Designing an antibody against region 4 of sigma-70

The target is region 4 of sigma-70 from Chitinophaga, a domain of a bacterial transcription initiation factor.

Target sequence: MKETILDKKLQEIASSNWEQFVHLIGGEAIIKAKICLLRQNNHSYGEIKNRLGITEDRVRYGCAKCDTNKQSQ

The binder is an antibody Fv, numbered sequentially along each chain.

Starting design: VH: EVHLLESGGNLVQPGGSLRLSCAASGFTFSSYYMSWVRQAPGKGLEWVSGVYPEGGRADYADAVKGRFTITRDNSKNTLYLQMNSLRAEDTAIYYCAKDKIPYGDKAFSSWGQGTLVTVSS VL: DIQMTQSPSSLSASVGDRVTITCQASQDISHFLAWYQQKPGKAPELRIYDASKLHTGVPSRFSGSGSGTDFTFTISSLQPEDIATYYCQQTFQNPLTFGPGTKVDIK

Predicted complex (target, then binder):
């Protein structure tokens, strides 16, 4: 449970200072999270590509990581 | 506090060229989607172009593809719009607009005062 | 491309009235919609983002609702300073598109 304190602090930064949070974790992580959220809401690969301004390969890669994680829970 | 200041609007003849600049301050410029939005006299808002964060990809409205080029210089906190082959229908106030959220959803929370481009013989 | 329409094109109402403006998208845009207020001679100002979220500092009399293709912007009690043109904008995909605008005036 040592990681719980770090998790709480990270959540506090994300909720209270989004700009600081983005700089802390990087734009790549934000894009990956958005790919997953859009896919979970039934957006097509083409819609995700258009919305985020990324390549189709990056959409497919992000969706594959998201699908793996959702199976565990 | 966020400041956006457009410059470079002018009177030009059809077929001419013009370069707009938007000087930005008060935020981490490189983390935000930036856009040009125009408004013809007495008309509504029309998105022209946008550029994604960092070294980002650019997108254009169909009406300006091949004629306009958006670029960003993150070291100078400046957004540019190079406008070539100008037409009368490009006459408008051109606004620089900043996305609300870094890596965000393109809801524009800050706008400059605009710079007027007039294309007339 | 996603076409946006707005209704009505203009309206007049009394101070204190509830004002409702609608916006329709030509395809499902989920919750990816923003509302702007533009006063004559001024740049647009963001009022609502993500269909229903109030932008920082915007008075609570402004609200937004809807998802999919049908969206509503409401001013619960119209004030004199709310005289403006209001635009919806889809933020779902490029090209980004705005509605044609709704002029709101006081009787």
């Amino acid at each position: 449970m040592k990681e719980t304190i770090l998790d709480k602090k990270l959540q506090e930064i994300a909720s209270s200072n989004w700009e600081q949070f983005v700089h802390l974790i990087g734009g790549e992580a934000i894009i990956k999270a958005k790919i997953c959220l859009l896919r979970q809401n039934n957006h097509s690969y083409g819609e995700i590509k258009n919305r985020l301004g990324i390549t189709e390969d990056r959409v497919r890669y992000g969706c594959a990581k998201c699908d793996t994680n959702k199976q565990s829970q | 506090e966020v400041h956006l200041l457009e410059s470079g609007g002018n009177l030009v003849q059809p077929g001419g060229s013009l370069r707009l600049s938007c000087a930005a301050s008060g935020f981490t410029f490189s983390s935000y989607y930036m856009s040009w939005v125009r408004q013809a006299p007495g008309k509504g808002l029309e998105w022209v172009s946008g550029v994604y964060p960092e070294g980002g990809r650019a997108d254009y409205a169909d009406a300006v593809k091949g004629r306009f080029t958006i670029t960003r210089d993150n070291s100078k906190n400046t957004l540019y719009l190079q406008m070539n082959s100008l037409r009368a229908e490009d006459t408008a106030i051109y606004y620089c607009a900043k996305d609300k959220i870094p890596y965000g959803d393109k809801a524009f929370s800050s706008w400059g005062q605009g710079t007027l481009v007039t294309v007339s013989s | 491309d996603i076409q946006m329409t707005q209704s009505p094109s203009s309206l007049s109402a009394s101070v204190g009235d509830r004002v409702t403006i609608t916006c329709q998208a030509s395809q499902d845009i989920s919750h990816f919609l923003a509302w702007y207020q533009q006063k004559p001679g001024k740049a647009p100002e963001l009022r609502i983002y993500d269909a229903s979220k109030l932008h920082t500092g915007v008075p609570s009399r402004f609200s937004g609702s809807g998802s999919g293709t049908d969206f509503t912007f409401t001013i619960s009690s119209l004030q004199p300073e709310d005289i403006a043109t209001y635009y919806c904008q889809q933020t779902f995909q490029n090209p980004l598109t705005f509605g044609p605008g709704t002029k709101v005036d006081i009787k």

The target's site is mostly helical. It includes a largely nonpolar stretch from W18 to I31, the charged E19 and K34, and a segment running from N41 past R51 to I54. All structures and outcomes here are computed at the interface, not measured. Each round mutates the best design so far, called the parent.

The first round combines heavy-chain I101→S and P102→V, and is predicted to destabilize the complex. In the parent, these CDR-H3 residues lie against target W18, with the proline also reaching E19 and V22. The variant has no reliable pose, so its contacts are unknown. Serine offers less nonpolar surface and valine loosens the backbone, and either could matter.

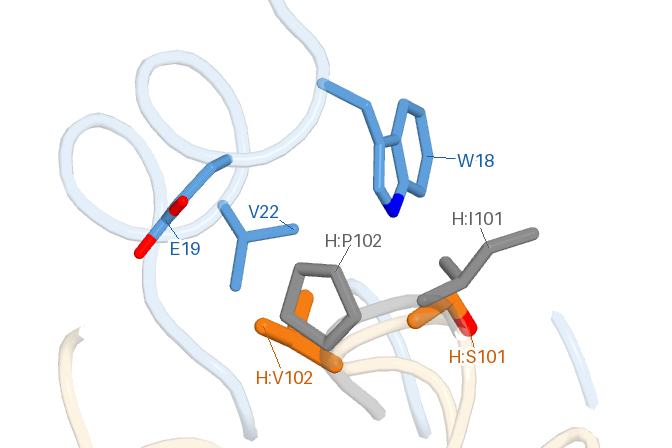
Heavy-chain I101→S and P102→V laid onto the parent's pose near target W18, E19 and V22, with old side chains gray, new ones orange and target residues blue. Each close-up shows one of several predicted models, with close polar atoms joined by dashes; a bond that most other predictions lack is treated as absent in the text.

Heavy-chain Y52→V with R57→K, both in CDR-H2, is expected to hurt. The tyrosine hydrogen-bonds to the target backbone at N50 and R51 and covers L52 and G53, while the arginine rests on G53. The variant cannot be placed confidently, though valine plausibly falls short of the surface the ring covers.

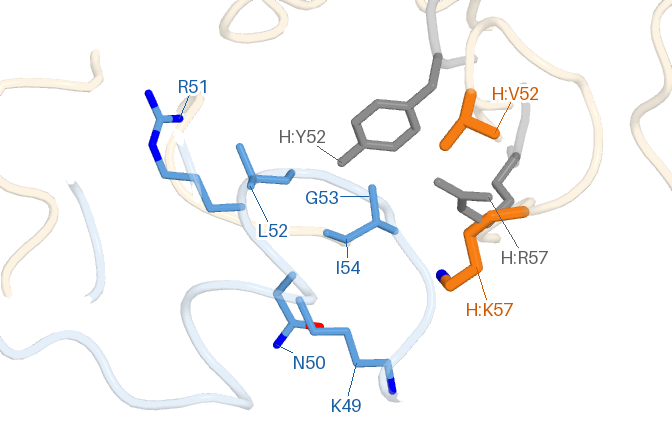
Heavy-chain Y52→V and R57→K beside target K49 through I54.

Next come heavy-chain R57→K and I101→T, which together are predicted to be harmful. Lysine keeps the charge but lacks the flat group that can lie over target G53, and threonine is a smaller, more polar neighbor for W18. With an uncertain pose, neither can be singled out.

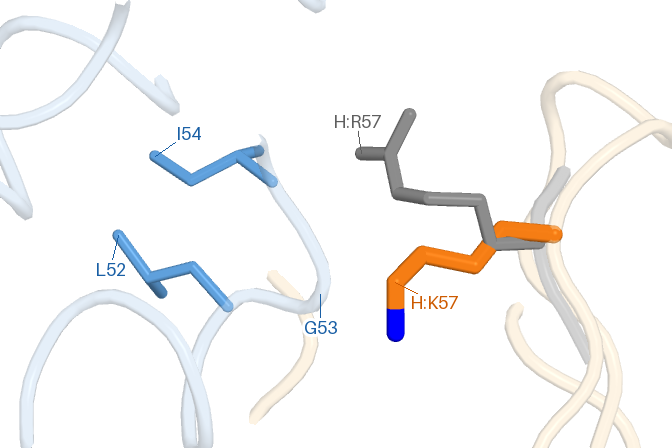
Heavy-chain R57→K laid onto the parent's pose near target L52, G53 and I54.

Pairing heavy-chain F27→Y with Y52→K is expected to hurt. The phenylalanine, in CDR-H1, only grazes target E19. No dependable pose emerges, but the lysine may be the costlier change, since it swaps a ring for a positive charge near target R51.

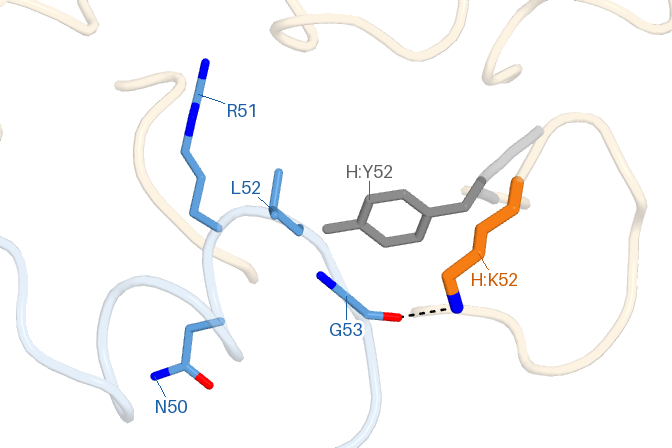
Heavy-chain Y52→K beside target N50 through G53.

Heavy-chain Y52→F alone is predicted to stabilize the complex. Removing the hydroxyl ends the hydrogen bonds to the target backbone, and the ring now lies across R51, L52 and G53. Elsewhere, heavy-chain T28 loses its packing against target H23. Position 52 apparently benefits more from a well-seated ring than from those hydrogen bonds. This variant becomes the parent.

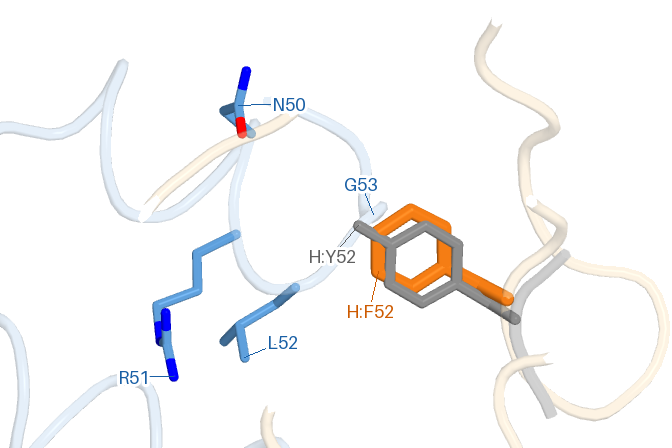
Heavy-chain Y52→F beside target N50 through G53.

In CDR-H3, heavy-chain K106→F is predicted to be very harmful. The lysine donates a hydrogen bond to the backbone of target R51, whereas phenylalanine can only press against that residue. Heavy-chain R57 gains contact with target N50, but heavy-chain D105 loses its salt bridge to K34, and light-chain F92 leaves H43. The bulky ring probably disturbs its neighbors as well as removing a polar anchor.

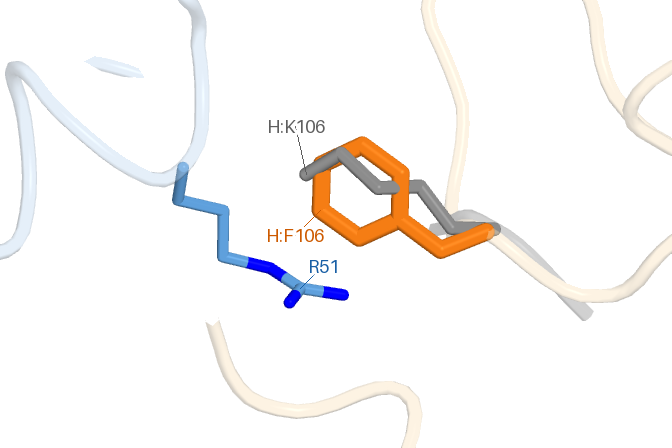
Heavy-chain K106→F beside target R51.

Light-chain F32→Y and N94→T together are expected to help. The CDR-L1 ring stays against target R51. In CDR-L3, threonine keeps the backbone hydrogen bond to target N50 and adds one through its side chain. That bond is a plausible source of the gain, although neither mutation is tested alone. Both are carried forward.

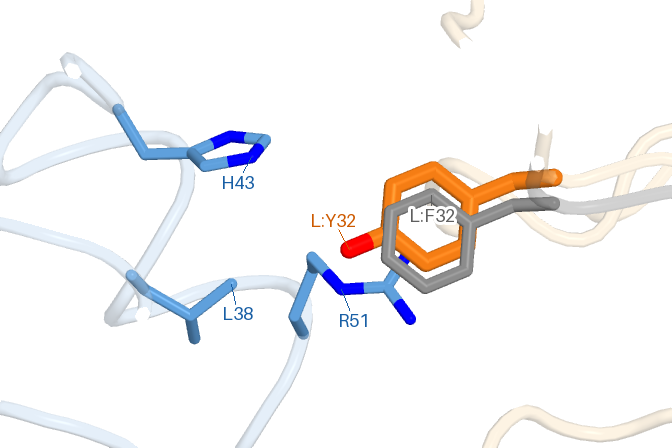
Light-chain F32→Y near target L38, H43 and R51.

Heavy-chain P102→N with light-chain Q93→H is predicted to destabilize the complex severely. The proline sits against target W18, E19 and V22, while the glutamine just brushes N50. The pose is unresolved, so we can only suspect that losing a rigid, nonpolar residue matters more.

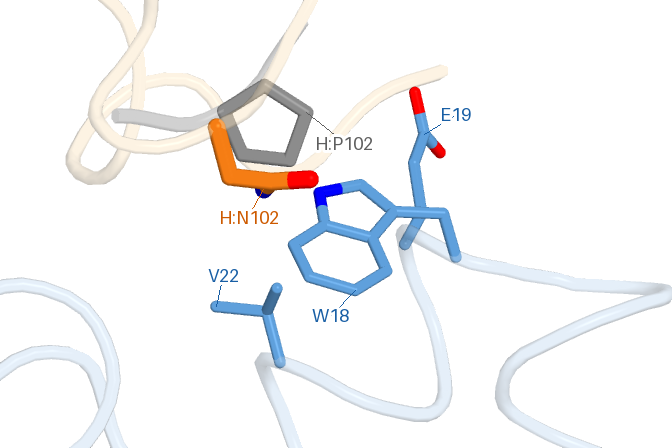
Heavy-chain P102→N near target W18, E19 and V22.

Heavy-chain T28→D, in CDR-H1, is predicted to be harmless but no real help, so the parent stays. The side-chain hydrogen bond to target E19 disappears, while the one from the binder's backbone remains. This suggests that the threonine hydroxyl is dispensable.

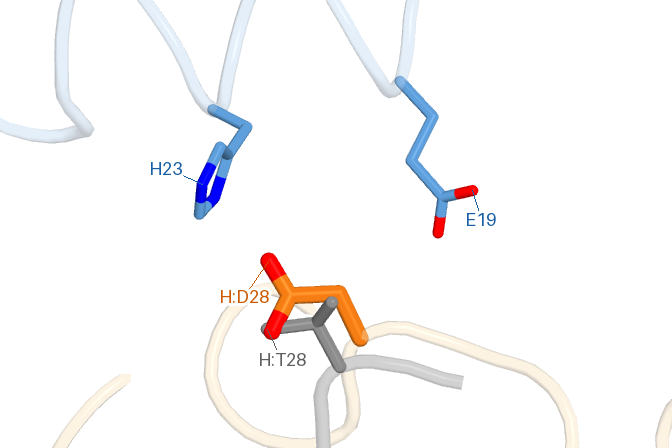
Heavy-chain T28→D beside target E19 and H23.

The next mutation, light-chain Y32→L, is expected to hurt. Leucine scarcely reaches target R51, where the ring lay flat. Light-chain T91 also loses its backbone hydrogen bond to R51, light-chain F92 leaves target E47, and heavy-chain Y32 stops packing against E19. Being hydrophobic seems insufficient here without the ring's shape.

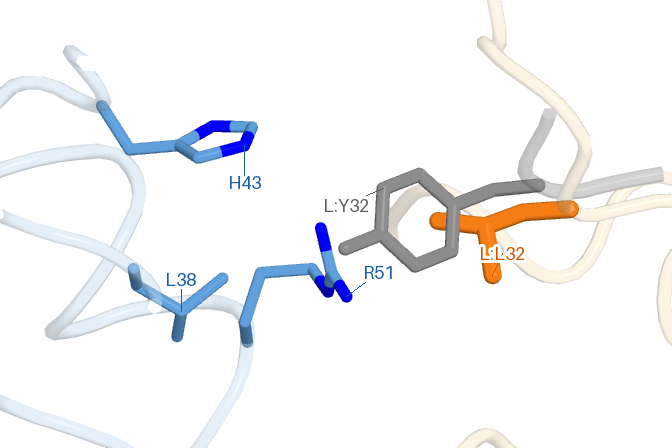
Light-chain Y32→L near target L38, H43 and R51.

Heavy-chain Y103→D is predicted to be very harmful. This CDR-H3 tyrosine nestles among target V22, G27, I30 and I31, and its backbone hydrogen-bonds to K34. The variant has no trustworthy pose, but a short, charged side chain would likely fill this nonpolar patch poorly and be costly to bury.

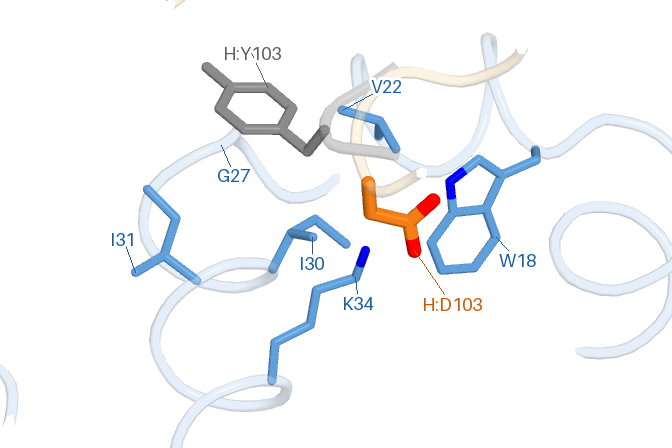
Heavy-chain Y103→D laid onto the parent's pose near target W18, V22, G27, I30, I31 and K34.

Light-chain Y32→E is expected to hurt badly. Glutamate replaces the ring's packing with a salt bridge to target R51, and the heavy chain shifts. Its R57 gains a backbone hydrogen bond to target G53 and its P102 meets H23, but its Y32, P102 and Y103 lose packing against E19, W18 and I30, respectively. The charge pair apparently cannot repay the lost fit.

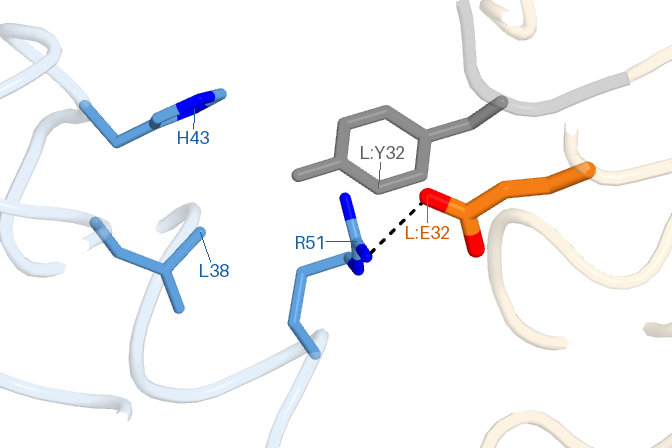
Light-chain Y32→E near target L38, H43 and R51.

With light-chain Y32→R, the prediction is strong destabilization. The arginine still touches target R51 but brings like charges together. Light-chain T91 and F92 lose their backbone hydrogen bonds to R51, and F92 leaves E47. Repulsion may contribute, though the leucine and glutamate results point to the missing ring as the common problem.

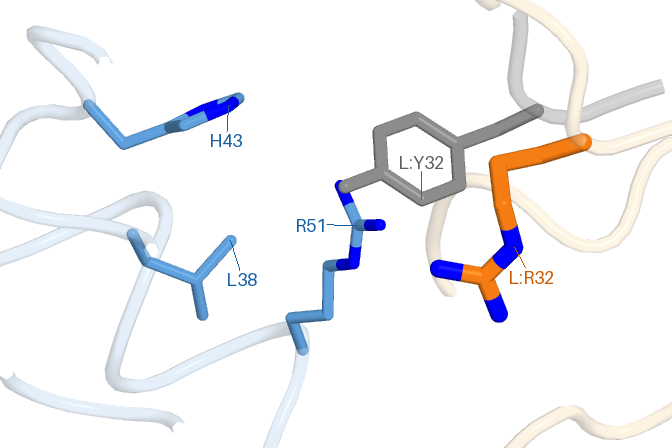
Light-chain Y32→R near target L38, H43 and R51.

Heavy-chain T28→I with light-chain S30→R is predicted to be helpful. Isoleucine keeps the backbone hydrogen bond to target E19 and trades the hydroxyl's bond for packing against E19 and H23. In CDR-L1, where serine had no lasting contact, arginine hydrogen-bonds to the target backbone at N41 and N42 and rests on H43. Heavy-chain P102 loses contact with E19. Either mutation could supply the gain, and both enter the parent.

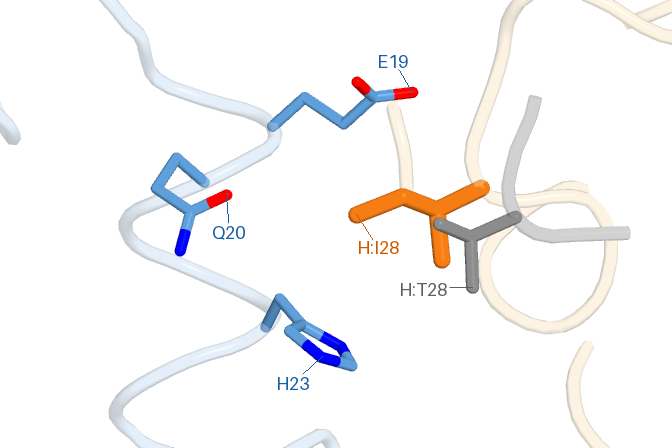
Heavy-chain T28→I near target E19, Q20 and H23.

Heavy-chain F52→I with K106→A is expected to hurt greatly. It removes the ring over target R51, L52 and G53, along with the lysine's hydrogen bond to the R51 backbone. No convincing pose is found, and the two losses cannot be separated.

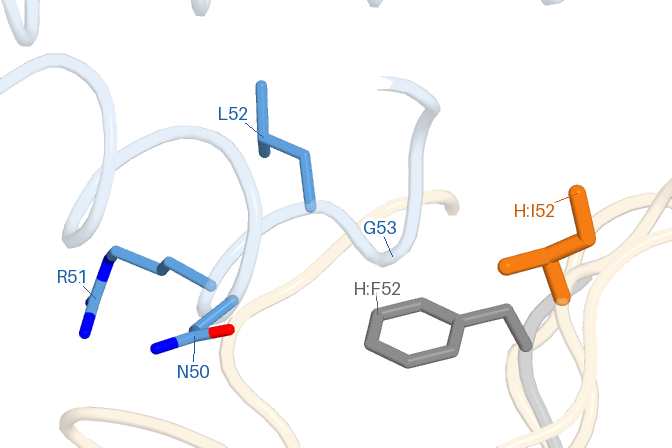
Heavy-chain F52→I beside target N50 through G53.

The best design carries heavy-chain T28→I and Y52→F with light-chain S30→R, F32→Y and N94→T. It is predicted to form a much more stable complex than the starting design, with a confidently modelled interface. In that model, light-chain Y32 also hydrogen-bonds to target H43, and heavy-chain R57 to the target backbone at K49 and N50.

Final design: VH: EVHLLESGGNLVQPGGSLRLSCAASGFIFSSYYMSWVRQAPGKGLEWVSGVFPEGGRADYADAVKGRFTITRDNSKNTLYLQMNSLRAEDTAIYYCAKDKIPYGDKAFSSWGQGTLVTVSS VL: DIQMTQSPSSLSASVGDRVTITCQASQDIRHYLAWYQQKPGKAPELRIYDASKLHTGVPSRFSGSGSGTDFTFTISSLQPEDIATYYCQQTFQTPLTFGPGTKVDIK

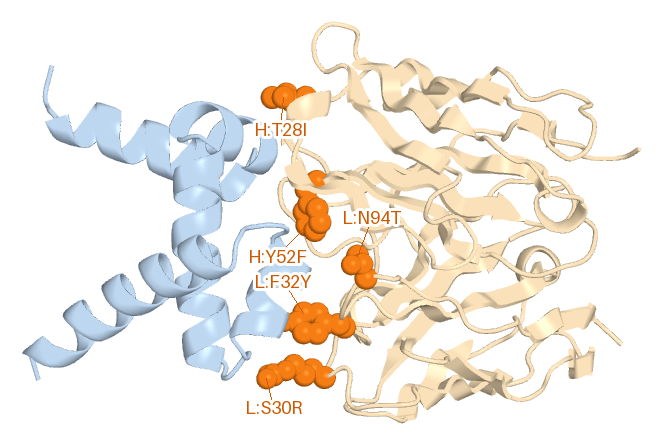
The final complex, with the target pale blue, the binder pale orange and side chains that differ from the start as orange spheres.

For this target, the predictions favor surrounding R51 with aromatic rings at heavy-chain 52 and light-chain 32, an acid at heavy-chain 105 that also pairs with target K34, and hydrogen bonds from heavy-chain K106 and the backbone of light-chain T91 and F92. They favor keeping heavy-chain Y103 on the nonpolar patch and, less certainly, P102 beside it. At the edges, the favored design has a nonpolar heavy-chain 28, a long hydrogen-bond donor at light-chain 30 and a small hydroxyl at light-chain 94, though each arrives as part of a pair.

The predictions argue against burying charge at heavy-chain 103, putting a bulky ring at heavy-chain 106, or giving up the ring at light-chain 32, even for a salt bridge.